Shaping a nanobody against a DUF2203 family protein

A methionine stands out on one helical face of a DUF2203 family protein from a Planctomycetota bacterium: it is a flexible, greasy side chain in a site rich in glutamates and arginines. This protein is our target, and the binder is a nanobody (VHH) of 113 residues. Every structure here is generated by a model, and every effect on binding is predicted from those structures rather than measured.

Target sequence: MKGKIFTQAEASRAIPYLKRIATDAIASMKLIQRHGRAIANLRADDVLSQEEREEAIRQHEAKIEILEARIEDCRKELEPLGCFLDDPERGIIKFYGEMDSRIVYFTWKPGEPRVAFWHPMEKTYSDRQPIDGDEMLAGNTP

Starting nanobody: QVQLQESGGGLVQAGGSLRLSCAASGNIYALYRMGWYRQAPGKEREFVAAIKTGGSTNYADSVKGRFTISRDNAKNTVYLQMNSLKPEDTAVYYCASPRLGYWGQGTQVTVSS

Residues are numbered sequentially along each chain, with no antibody scheme. At the start, the binder's CDR1 loop places Tyr29 against the target's Gln33, Gly36, Arg37 and Ala40, while its Arg33 pairs with the target's Glu65 and Glu68. CDR3 brings Arg99 to the same glutamates and Leu100 to the methionine, Met29. Each step modifies the running best, which is initially this design.

We begin with serine in place of the binder's Asn27, a CDR1 residue that hydrogen-bonds to the target's Gln33 and rests against both Gln33 and Glu89. The predicted effect is positive, and the change is kept. Serine hydrogen-bonds to Glu89, and the binder's Ala30 now touches the target's Met29. The shorter polar side chain may let the loop settle more comfortably in this pose.

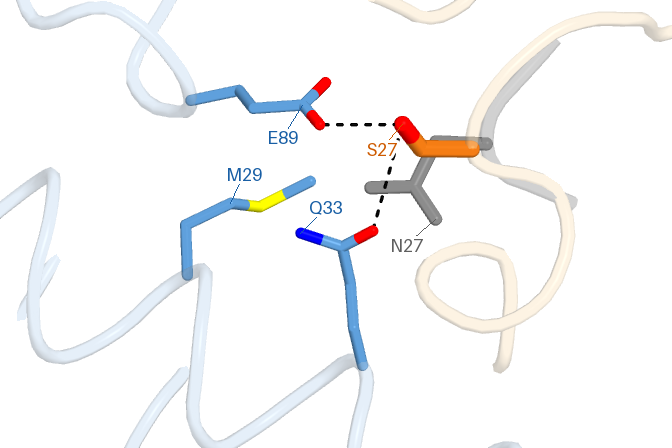
Serine in place of Asn27 near the target's Met29, Gln33 and Glu89, with the old side chain gray, the new one orange and the target's residues blue. In every panel, a dashed line is a polar contact in that particular model; the text counts only contacts that most of the models share.

Next comes isoleucine in place of Ala30, the CDR1 residue that has just met the target's Met29. Predicted affinity decreases sharply, so alanine stays. Isoleucine finds no lasting contact with the target. A larger hydrophobic group might seem a natural partner for methionine, but a branched side chain probably cannot sit where the methyl group does.

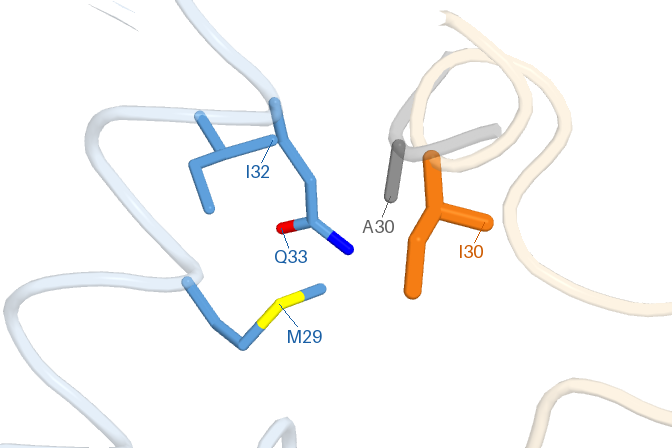
Isoleucine in place of Ala30, with the target's Met29, Ile32 and Gln33.

In CDR3, lysine is tried in place of Tyr102, which lies against the target's Met29, Asp87 and Pro88 and hydrogen-bonds to Asp87. This is predicted to impair binding severely and is dropped. The variant cannot be placed reliably on the target, so there are no new contacts to read. Losing the ring's broad packing surface is a plausible cause.

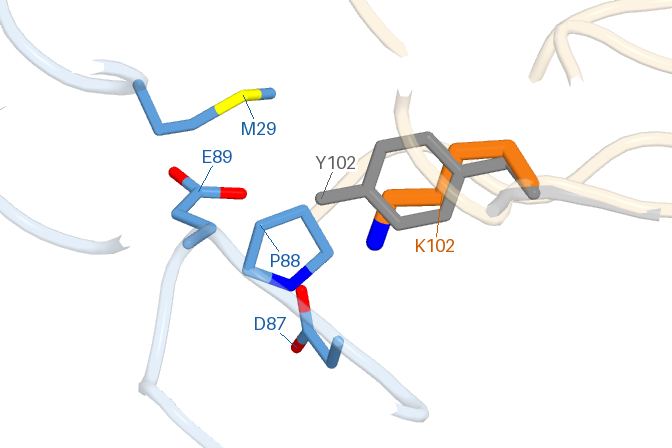
Lysine in place of Tyr102, with the variant laid onto the earlier design's pose beside the target's Met29, Asp87, Pro88 and Glu89.

The following step combines leucine in place of Ser27 with phenylalanine in place of Tyr102. The serine hydrogen-bonds to the target's Glu89, and the tyrosine bonds to Asp87 while touching Met29 and Pro88. Predicted binding is greatly reduced, and neither change is kept. Phenylalanine still meets Met29 and Pro88 but has no hydroxyl for Asp87, and leucine has no stable partner. The binder also loses the links from Gln1 to the target's Glu89, from Ala30 to Met29 and from Lys52 to Glu65. Removing polar groups beside an acidic loop is probably costly, though we cannot divide the blame.

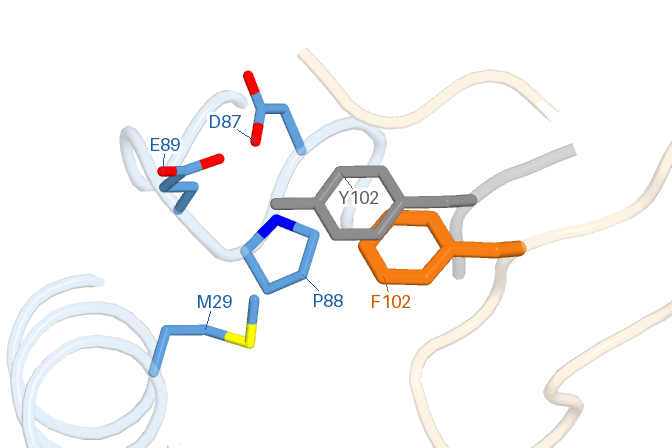
Phenylalanine in place of Tyr102, with the target's Met29, Asp87, Pro88 and Glu89.

Now consider lysine in place of Arg99 in CDR3. The arginine forms salt bridges with the target's Glu65, Glu68 and Glu72, and its backbone bonds to Arg75. The predicted effect is negative, and arginine remains. Lysine merely leans on Glu68, and the binder's Ala30 parts from the target's Met29. Charge alone seems insufficient: arginine's flat guanidinium group can engage several carboxylates in a way that lysine's single amine rarely matches.

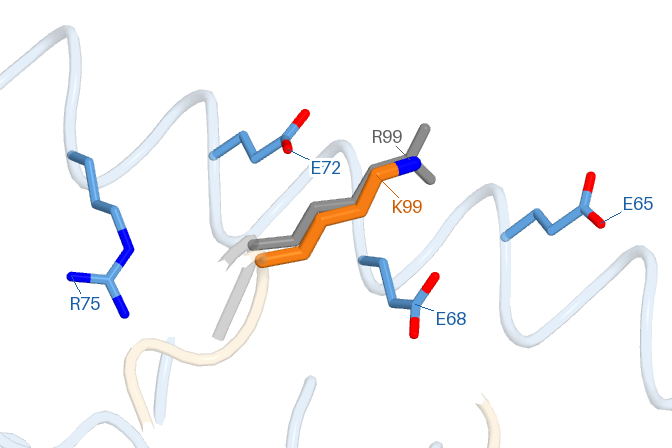
Lysine in place of Arg99, with the target's Glu65, Glu68, Glu72 and Arg75.

Back in CDR1, valine goes in place of Ile28, which has no consistent contact with the target. Predicted affinity increases, and this variant becomes the running best. Valine has no consistent contact either, so the contacts do not explain the gain. An effect on the shape of the loop is possible.

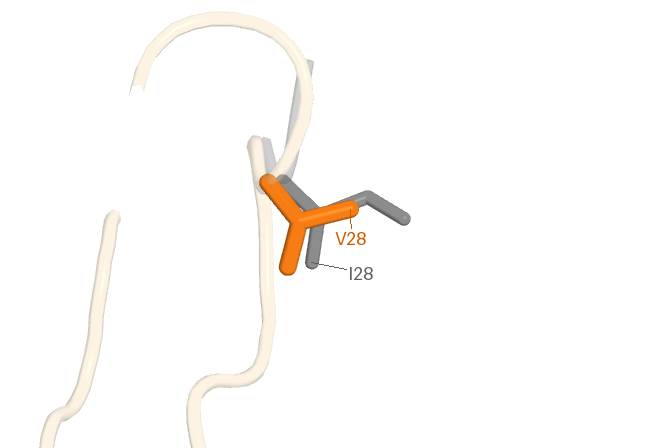
Valine in place of Ile28, with no target residue close enough to be drawn.

With Ser27 and Val28 carried forward, the next step puts asparagine in place of Ser27 and lysine in place of Tyr102. Here the serine hydrogen-bonds to the target's Gln33 and Glu89, while the tyrosine touches Met29 and Pro88 and bonds to Asp87. The pair is predicted to impair binding greatly and is discarded. Asparagine retains the serine's partners, and lysine forms a salt bridge with Asp87, but the ring's packing is gone. So are the contacts of the binder's Ala30, Thr53 and Pro98 with the target's Met29, Arg43 and Arg75, respectively. Lysine is the likelier culprit, given its earlier showing alone.

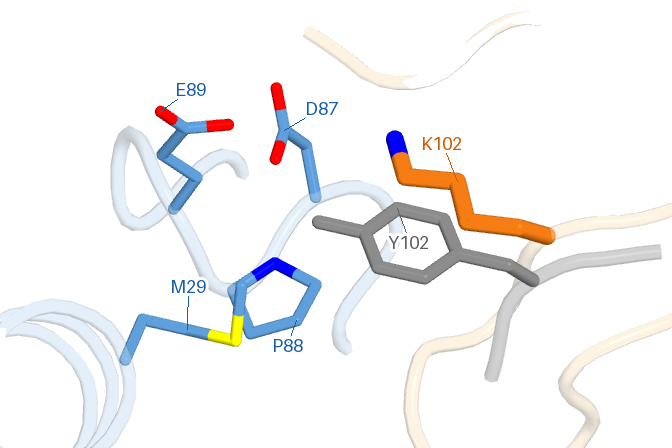
Lysine in place of Tyr102, shown with the target's Met29, Asp87, Pro88 and Glu89.

Take arginine in place of Tyr32, a CDR1 residue resting on the target's Glu61 and Ile64. The predicted effect is strongly negative, and the running best stands. No trustworthy pose emerges, so contacts offer no explanation. A positive charge near glutamates is evidently not enough in this version of the binder.

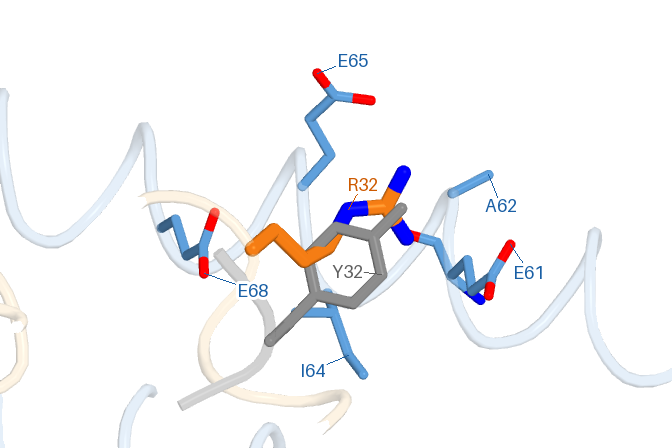
Arginine in place of Tyr32, with the target's Glu61, Ala62, Ile64, Glu65 and Glu68.

Isoleucine in place of Ala30 returns, now with Val28 nearby in the loop. The alanine still touches the target's Met29. Predicted binding is reduced, and the change is set aside. Isoleucine again fails to settle on the target, and the backbone of the binder's Pro98 loses its bond to the target's Arg75. This supports the idea that the position has little room.

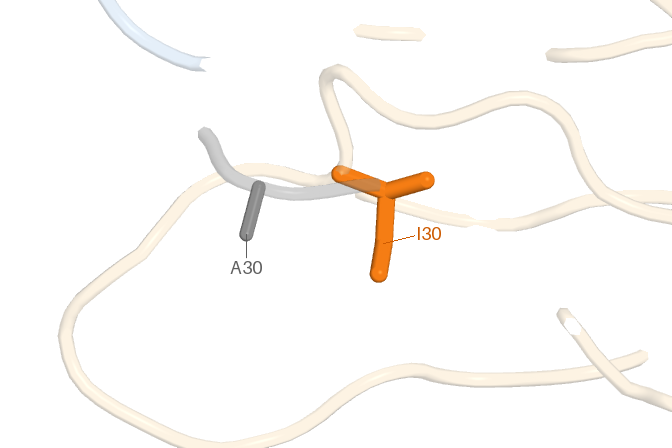
Isoleucine in place of Ala30, with the old binder laid onto the new pose and no target residue near enough to be drawn.

Another step joins isoleucine in place of Ala30 with lysine in place of Tyr102. Both old residues touch the target's Met29, and the tyrosine also reaches Pro88 and Asp87. Predicted affinity decreases steeply, so both old residues stay. The model gives no dependable arrangement for the complex. Each change is unfavorable alone, and apparently neither compensates for the other.

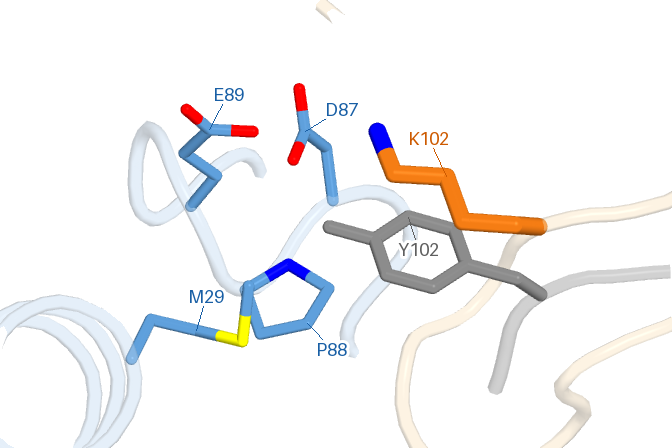
The lysine in place of Tyr102 from this pair, with the target's Met29, Asp87, Pro88 and Glu89.

Lysine in place of Tyr102 is then tried by itself in the Val28 design, where the tyrosine sits on the target's Met29 and Pro88 and bonds to Asp87. Predicted binding is much reduced, and tyrosine is retained. Lysine makes salt bridges with Asp87 and Glu89, yet the binder's Ser27, Ala30 and Pro98 lose hold of the target's Gln33, Met29 and Arg75, respectively. Surface salt bridges compete with water, and these probably cannot repay the loss of the ring and the other contacts.

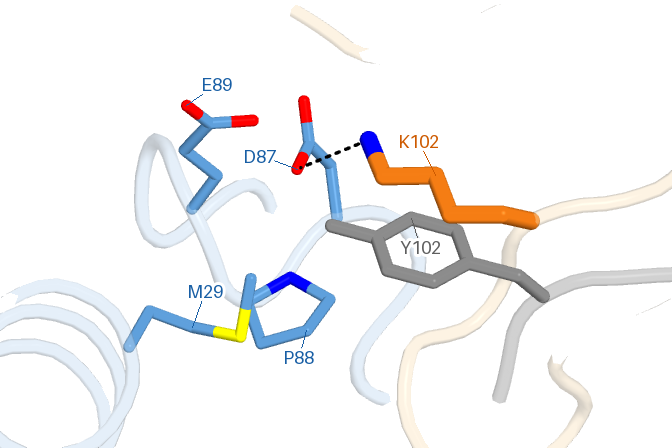
Lysine alone in place of Tyr102, near the target's Met29, Asp87, Pro88 and Glu89.

Two CDR1 changes now come together: asparagine in place of Ser27 and arginine in place of Tyr32. The serine bonds to the target's Gln33 and Glu89, and the tyrosine lies on Glu61 and Ile64. Predicted binding is improved, and both changes enter the running best. The binder shifts on the target. Arginine lies along Glu61, Ile64 and Glu68 and forms salt bridges with Glu61 and Glu65, while asparagine touches Gly36 and hydrogen-bonds to the target's backbone at Gln33 and Arg37. The binder's Tyr29 trades Arg37 for Ile39 and Arg43, and its Leu100 gains Ile32, although its Ala30 and Lys52 let go of Met29 and Glu65. Recall that this same arginine fares badly when position 27 is serine. The changes therefore seem to cooperate, perhaps because asparagine supports a pose in which arginine can reach the glutamates.

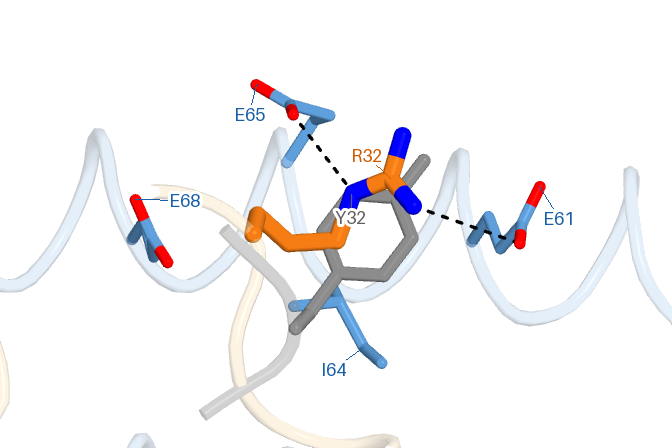
Arginine in place of Tyr32, with the target's Glu61, Ile64, Glu65 and Glu68.

In CDR3 we next see glutamine in place of Pro98 and histidine in place of Arg99. Both old residues bond through their backbones to the target's Arg75, and the arginine also pairs with Glu68 and touches Glu72. The predicted effect is large and negative, and the pair is rejected. The backbone bonds survive, but histidine, shorter and mostly neutral, makes no salt bridge. The binder's Arg32 also loses its bridges to Glu61 and Glu65, and its Arg33 the bridge to Glu65. Lost charge, the loss of proline's rigidity, or both may be responsible.

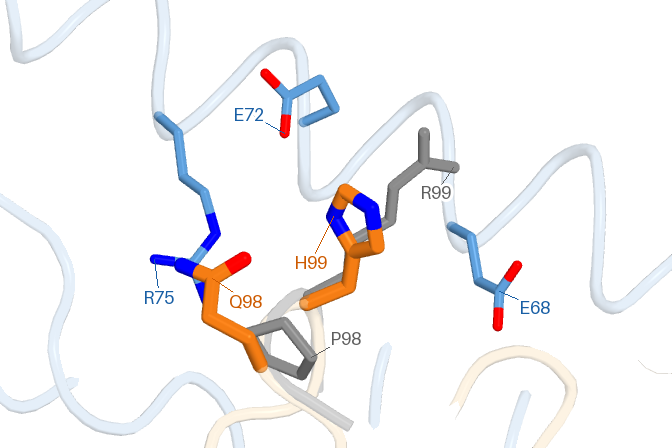
Histidine in place of Arg99 and glutamine in place of Pro98, with the target's Glu68, Glu72 and Arg75.

Tryptophan is tried in place of Tyr102, which in the shifted pose touches the target's Met29 and hydrogen-bonds to Gln33 and Glu89. The change is predicted to impair binding heavily and is not adopted. Tryptophan holds no persistent contact. Being aromatic seems insufficient here, since the larger ring may not fit and lacks tyrosine's hydroxyl.

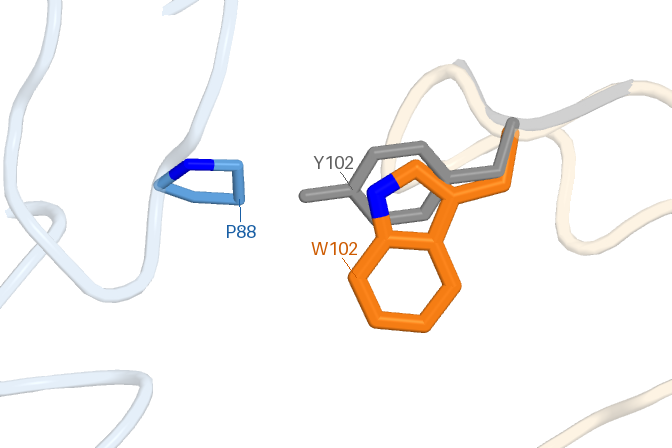
Tryptophan in place of Tyr102, with the old binder laid onto the new pose near the target's Pro88.

Returning to CDR1, we have glutamate in place of Asn27 and methionine in place of Tyr29. The asparagine touches the target's Gly36 and bonds to its helix backbone, and the tyrosine covers Gly36, Ile39, Ala40 and Arg43. Predicted affinity decreases greatly, leaving the running best as it is. Glutamate forms a salt bridge with the target's Arg37, and methionine covers the same residues as the ring. The binder's Ala30 gains the target's Ile32, while its Arg32 slips off Glu68. The new bridge may be a poor exchange for the backbone bonds, or a flexible chain may cover the helix less well than a flat ring.

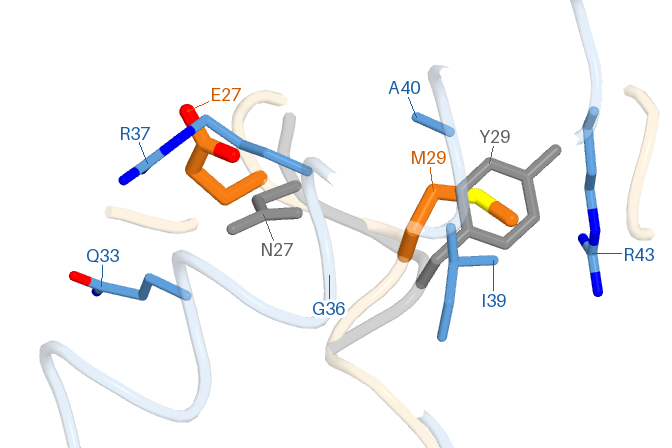
Methionine in place of Tyr29 and glutamate in place of Asn27, with the target's Gln33, Gly36, Arg37, Ile39, Ala40 and Arg43.

A related step puts aspartate in place of Asn27, again with methionine in place of Tyr29, so the same backbone bonds and ring contacts are at stake. Predicted binding is sharply reduced, and neither change is carried forward. Aspartate pairs with the target's Arg37 but lacks the backbone bonds, methionine keeps the ring's neighbors, and the binder's Arg32 again leaves Glu68. Aspartate has asparagine's shape without its hydrogen-bond donor, which may matter, but the methionine shared by both variants could equally be the cause.

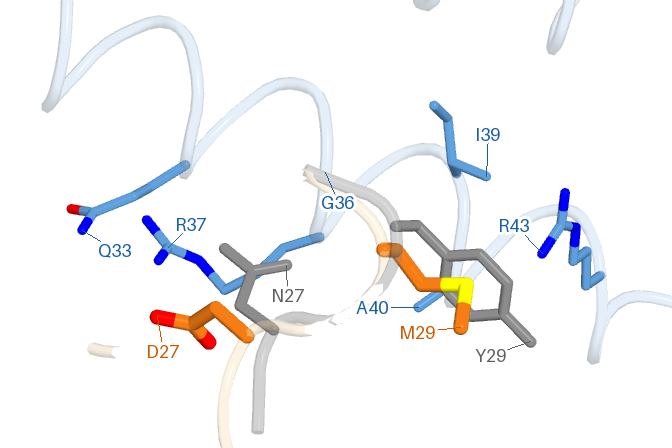
Methionine in place of Tyr29 and aspartate in place of Asn27, with the target's Gln33, Gly36, Arg37, Ile39, Ala40 and Arg43.

The best design overall has valine in place of Ile28 and arginine in place of Tyr32, with position 27 back at its original asparagine. Its predicted binding is greatly improved over the start, and its interface is modelled with confidence.

Final nanobody: QVQLQESGGGLVQAGGSLRLSCAASGNVYALRRMGWYRQAPGKEREFVAAIKTGGSTNYADSVKGRFTISRDNAKNTVYLQMNSLKPEDTAVYYCASPRLGYWGQGTQVTVSS

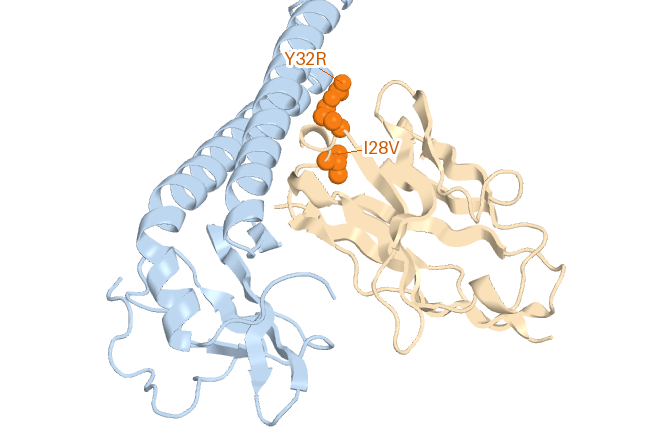
The whole final complex, with the target pale blue, the binder pale orange and the side chains that differ from the start as orange spheres.

What does this target want from a binder? The predictions favor arginines at binder positions 32, 33 and 99, facing the target's Glu61, Glu65, Glu68 and Glu72, although Arg32 is favored only alongside Asn27 and Arg33 is never varied. Around the target's Met29, they favor Tyr102, which offers both a ring and a hydroxyl, and valine is preferred to isoleucine at binder position 28. The modelled interface also rests on the binder's hydrophobic Leu100, its Tyr29 ring over the target's Gly36 and Ala40, and the backbone bonds from its positions 98 and 99 to Arg75.

The predictions disfavor lysine or tryptophan at binder position 102, lysine at 99, and isoleucine at 30, at least in the earlier pose. They also disfavor Leu27 with Phe102, Gln98 with His99, and an acidic residue at 27 with methionine at 29. Across these steps, they favor new salt bridges only where packing and hydrogen bonding remain well supplied.